Side-chain swaps in a minibinder for acyl carrier protein

The target was bacterial acyl carrier protein.

Target sequence: MSAEIEAKVIKIVGDQLNVDESEINPDSSFVDDLGADSLDTVELVMAFEEEFDIEIPDDDAESIQTVQNAIDYIASKTE

Starting binder sequence: NLEGLSGEERRKAIAREEAKARGRARARAGLAPLRPELIRRGIDTRSKLALPLALSVKAFFTRQRNRVIREINQ

The predicted pose of the binder on its target:
Amino acid sequence: MSAEIEAKVIKIVGDQLNVDESEINPDSSFVDDLGADSLDTVELVMAFEEEFDIEIPDDDAESIQTVQNAIDYIASKTE
Amino acid sequence: NLEGLSGEERRKAIAREEAKARGRARARAGLAPLRPELIRRGIDTRSKLALPLALSVKAFFTRQRNRVIREINQ
């Protein structure tokens, strides 16, 4: 299942935003809940691209606003 | 000779991975000055104006990276 993807996404988010992984949930919004700004969001997208070896176009990146959005997107591109 | 072709393909694969890493580093470097510039201009970095600007920086360096990868594949 995508538990491995979830764990990697949560680690990346925690590392990039300096947030404890225990405070990160699938429904967490990067901007609203985790303190990211728009620049941080793009940095996260690039970190996801690196970890999972995918390319995330601008339109898709705009829809990645929560941890779950990222997990779902990555799963759709890696399965 | 299949061994020679395998060696060249392995070197190309390494070069592609290096180009990907350099492209990401350049994109991050390109993003770094954007935040202070937006702040200097009084633009909220959480706003819908900031997101497309940040994405355009990423897109520019992604296109440059892909151009390099195409050259390596040639």

All structures and outcomes described here were predicted by computer, and none was tested experimentally.

The first design made the swaps A19V+P33L in the binder's first helix, where neither old residue had a steady contact with the target. The calculation favored the pair over the starting binder, making it the current lead. V19 and L33 made no steady contacts either, so the interface did not explain the gain.

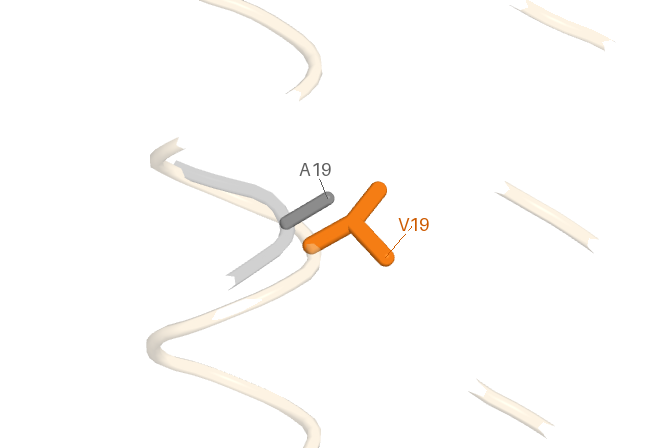
Binder swap A19V, with the old side chain gray and the new one orange; target residues, blue in close-ups, are too distant to appear here. The close-ups each come from a single predicted structure, whose polar contacts are dashed; the discussion ignores those that don't recur across predictions.

Design 2 added R22I+P36E, again at first-helix positions that did not engage the target. It was predicted to boost binding and became the current lead. The new side chains also stayed out of the interface, and any benefit may have arisen within the binder itself.

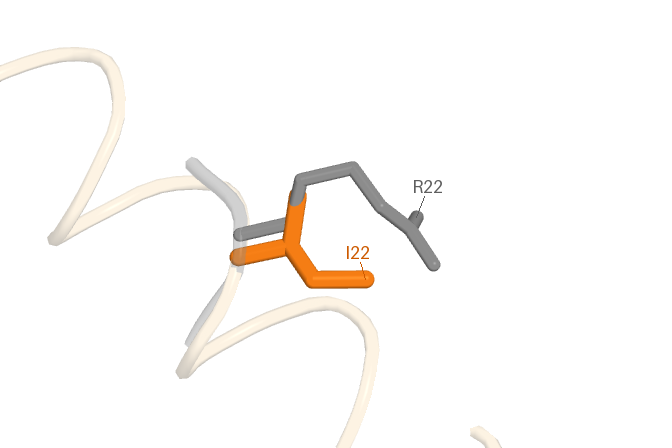
R22I, with no target residue near enough to draw.

Design 3 combined A21R+A29R+G30V+E36A, all in the first helix and all without steady target contacts. It was expected to reduce affinity and was set aside. The new residues found no partners, while binder L31 lost its contact with target E43, possibly through a shift of the helix.

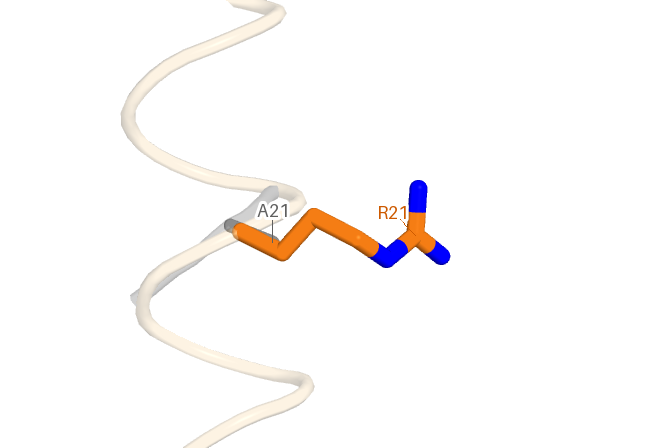
A21R, with no target residue within drawing range.

Design 4 tried R24H+T45N. Binder R24, in the first helix, had formed a salt bridge with target E50. T45, in the binder's loop, had rested against target D37 and L39 and hydrogen-bonded to D37 and S38. The calculation disfavored this design. H24 touched target E49 and E50 without a salt bridge. N45 kept a contact with D37 and the backbone-to-backbone bond to S38, but lost the other interactions. Either the missing charge or the looser loop could have been responsible.

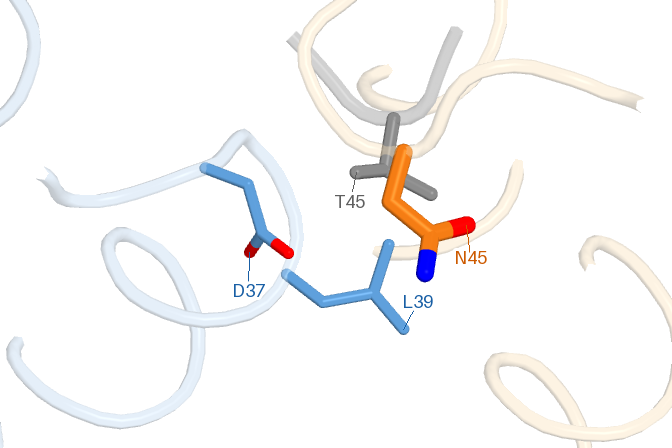
T45N beside target D37 and L39.

In design 5, R46V+A59K replaced a loop arginine that lay against target D37 and a second-helix alanine that grazed target D58. The pair was predicted to diminish binding, so the current lead stood. V46 still touched D37, and K59 met D58 without forming a salt bridge. These contacts offered no clear reason for the decline.

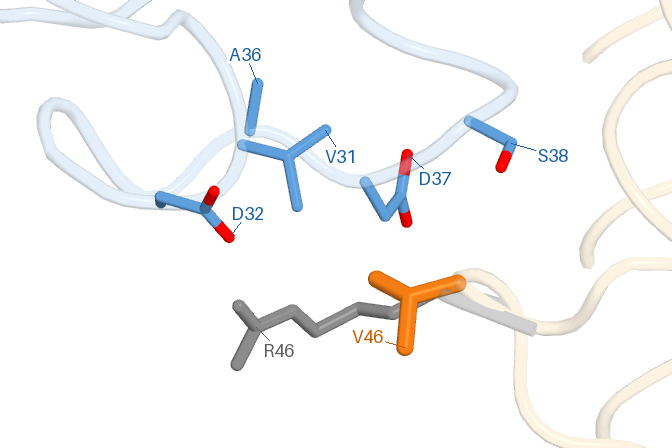
R46V among target V31, D32, A36, D37 and S38.

Design 6 carried T45I+K58H, changing the loop threonine and a lysine in the second helix. Binder K58 had stretched across target V42, V45 and M46, forming a salt bridge with E49 and a hydrogen bond to the backbone of I56. The swaps were expected to reduce affinity greatly. I45 only brushed target D37 and S38. H58 hydrogen-bonded to target E49 and D58, but lost the salt bridge and the V45 and I56 contacts. Lysine probably suited this site because its long hydrocarbon stem could cross a nonpolar patch and deliver a charge beyond it, though the loop swap may have shared the blame.

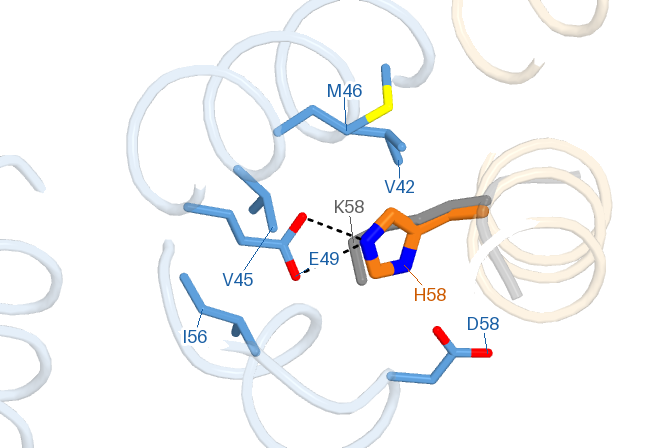
K58H with target V42, V45, M46, E49, I56 and D58.

Design 7 introduced R28Q+R65A. Binder R28, in the first helix, had made a salt bridge with target E43, and R65, in the second, had made one with target E55. This design was favored by the calculation and became the current lead. Q28 only skimmed target M46, A65 had no steady partner, and binder L55 lost its contact with target D58. The contacts did not account for the gain, but it suggested that these salt bridges were dispensable.

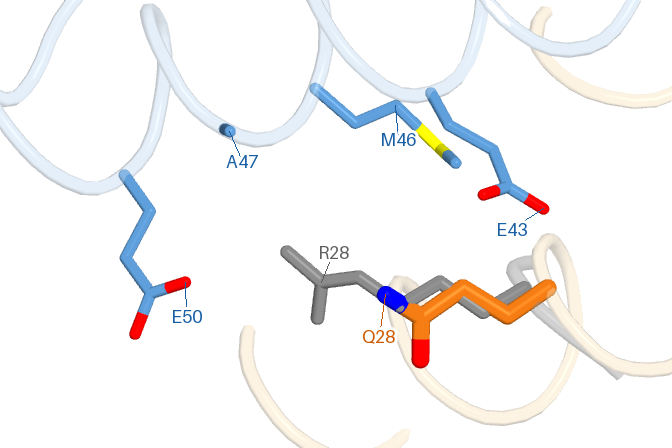
R28Q near target E43, M46, A47 and E50.

Design 8 made E18I+L33A+T45I+A50V. Binder E18 and L33 had no steady contacts, T45 held its loop hydrogen bonds, and A50, in the second helix, lightly touched target S38 and L39. The combination was predicted to diminish binding and was dropped. V50 sat more snugly against S38 and L39, while I45 touched target D37 and L39 without hydrogen bonding. Binder R46 and K58 lost contact with target D37 and V45, respectively. Added nonpolar contact apparently could not make up for these losses.

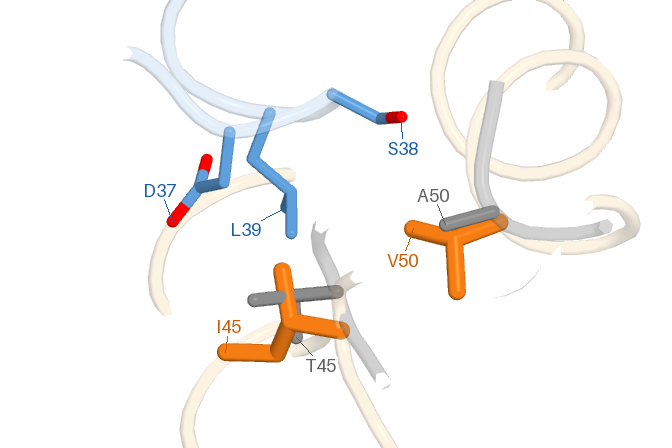
T45I+A50V beside target D37, S38 and L39.

In design 9, R26M+A54V changed a first-helix arginine outside the interface and a second-helix alanine nestled against target L39 and V42. The calculation strongly disfavored it. M26 made no steady contact, and V54 additionally reached target S38, but binder L34 lost target L39 and binder K58 lost target V45. The branched valine may have wedged apart surfaces that alanine allowed to meet.

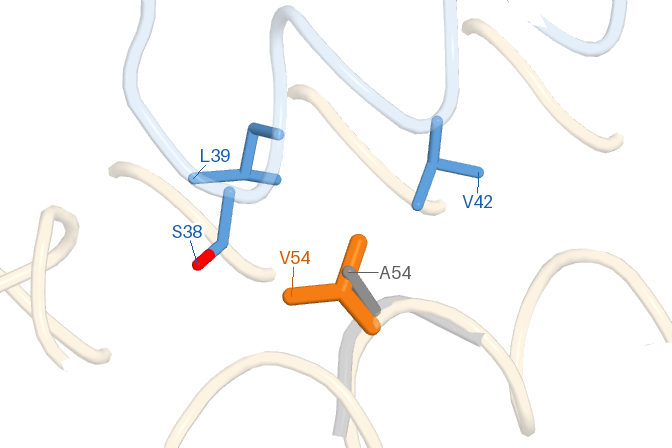
A54V with target S38, L39 and V42.

Design 10 tried S47T+K58Y. Binder S47, in the loop, had a backbone hydrogen bond with target S38, while K58 spanned the nonpolar patch to target E49. The pair was predicted to diminish binding sharply. T47 kept its bond. Y58 retained much of the lysine's contact, with hydrogen bonds to target E49 and I56, but offered no salt bridge. Binder K20, L31 and T62 also lost their links to target D53, L39 and E55, respectively. A bulky, neutral ring seemed a poor substitute for a flexible cation.

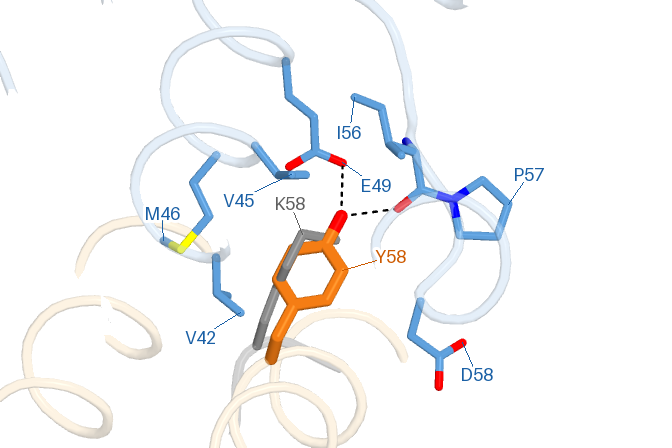
K58Y amid target V42, V45, M46, E49, I56, P57 and D58.

Design 11 combined R35K+S47T+L55F+K58I. Besides the S47 and K58 contacts just described, this involved binder R35, which bridged from the first helix to target D37 and D40, and L55, which leaned from the second against target V42 and E62. The design was expected to reduce affinity severely. The binder could not be reliably placed on the target, so neither new contacts nor a single cause could be identified.

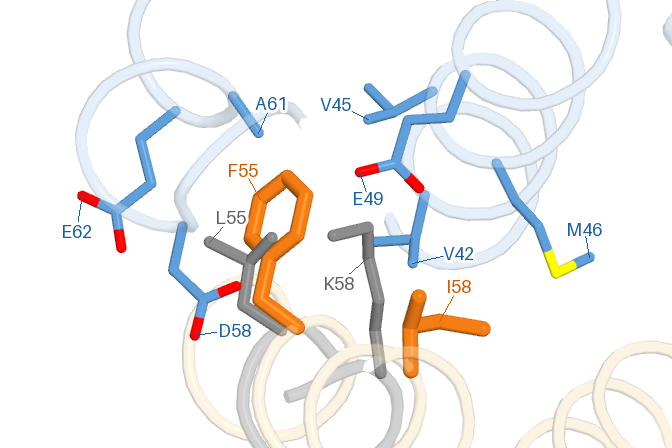
L55F+K58I with target V42, V45, M46, E49, D58, A61 and E62.

Design 12 carried R24A+A50T+L51F+K58H. Binder R24 and K58 had paired with target E50 and E49, while A50 and L51 sat by target S38. It was heavily disfavored by the calculation. T50 gained a hydrogen bond to S38, and F51 spread over target S38, T41, V42 and E62, but neither A24 nor H58 formed a salt bridge. The lost charge pairs plausibly outweighed the added contacts.

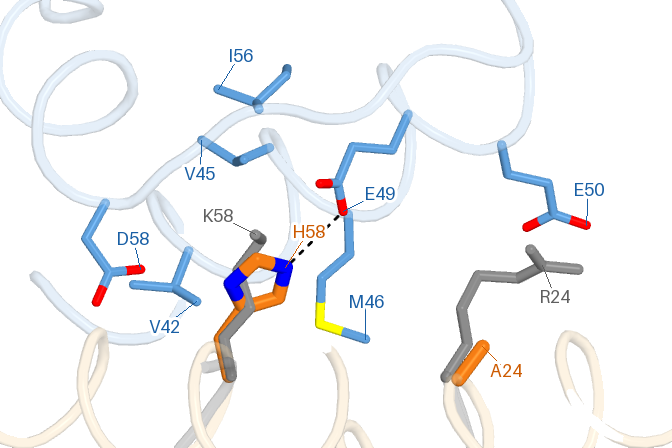
K58H+R24A with target residues including V42, M46, E49 and E50.

Design 13 made K20R+Q28A+L38V+R46G. Binder K20 had formed a salt bridge with target D53, Q28 and L38 had grazed target M46 and L39, and R46 had rested on target D37. The swaps were predicted to diminish binding greatly. R20, A28 and G46 made only glancing contacts, and V38 made no steady one. Binder R24 also lost its salt bridge, and T45 lost a hydrogen bond to target S38. Broken charge pairs and a more flexible glycine loop were both possible causes.

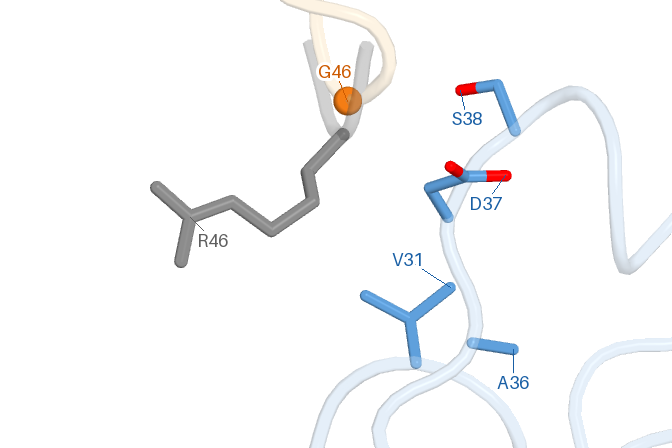
R46G near target V31, A36, D37 and S38.

In design 14, the swaps were L31G+T45I+L55V+A59G. Binder L31 had covered target L39, V42 and E43, and L55 had met V42 and E62. T45 had bonded to target D37 and S38, and A59 had brushed target D58. The calculation strongly disfavored the set and gave no dependable arrangement of the complex. Shortened leucines, helix-weakening glycines and the loss of the threonine hydroxyl could each have contributed.

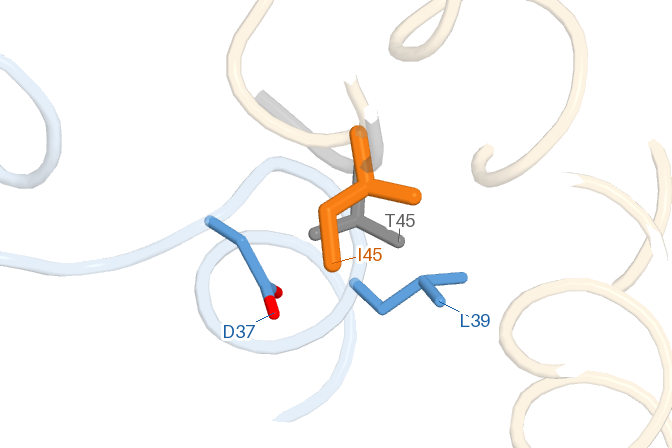
T45I beside target D37 and L39.

Design 15 tried R35N+A50H. Binder R35 had paired with target D37 and D40 and touched L39, while A50 lay lightly against target S38 and L39. This was expected to reduce affinity by a wide margin. N35 kept only the L39 contact, H50 scarcely reached S38, and binder T45 and A54 both lost touch with L39. Asparagine was probably too short and lacked the charge for the acidic pair, although the larger histidine may also have interfered.

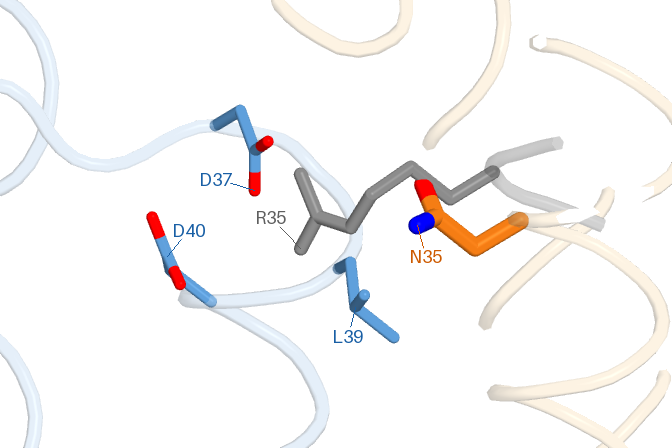
R35N with target D37, L39 and D40.

Design 16 applied G23F+K48D+P52R+A65R to the current lead, still design 7. None of the old residues, G23 in the first helix and the rest in the second, had a steady target contact. The design was expected to enhance affinity and was kept. R65 restored the salt bridge with target E55, R52 just reached target E62, and F23 and D48 had no steady partners. Binder R24 shifted its packing from target E50 to M46 while keeping its salt bridge, and binder R46 gained a backbone hydrogen bond with target S38. R65 may have helped, but it was not tested alone, and design 7 had improved without it.

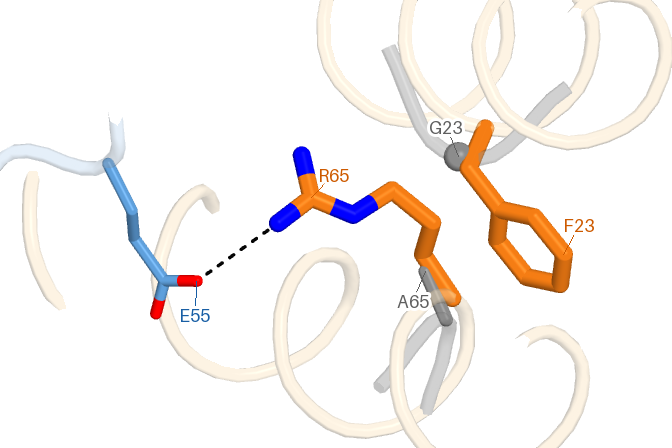
A65R+G23F, shown with target E55.

Design 16 was the best overall, strongly favored by the calculation over the starting binder. It carried A19V+R22I+G23F+R28Q+P33L+P36E+K48D+P52R, with position 65 returned to arginine.

Final binder sequence: NLEGLSGEERRKAIAREEVKAIFRARAQAGLALLREELIRRGIDTRSDLALRLALSVKAFFTRQRNRVIREINQ

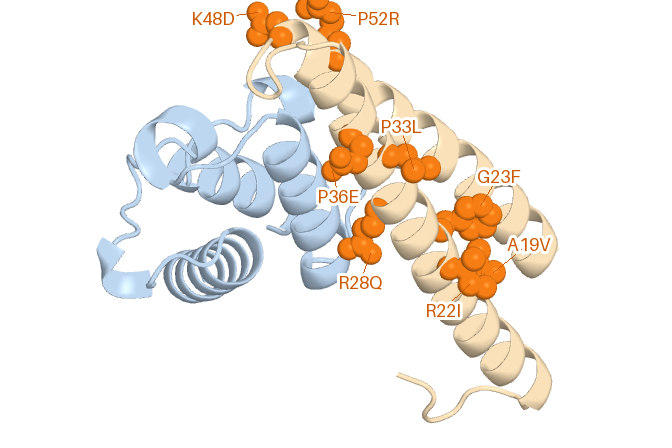
The final complex, with the target pale blue, the binder pale orange and the side chains that differ from the start as orange spheres.

For this target, the predictions favored a binder that covered the nonpolar patch of L39, V42 and M46 and met the surrounding acids with positive charges. Binder leucines 31, 34 and 55 and small alanines at 27 and 54 supplied the cover. The preferred charge pairs were binder K58 with target E49, R35 with D37 and D40, R24 with E50, and K20 with D53. In the binder's loop, a hydrogen-bonding threonine at 45 and an arginine at 46 suited target D37 and S38. Salt bridges from binder positions 28 and 65 appeared more optional.

Because swaps always came in groups, these assignments remained inferences. The predictions argued against replacing binder K58, T45 or R35, removing the charge at 24, enlarging A50 or A54, or putting glycine into the interface. They favored keeping that core intact and varying positions at its edge or away from the target.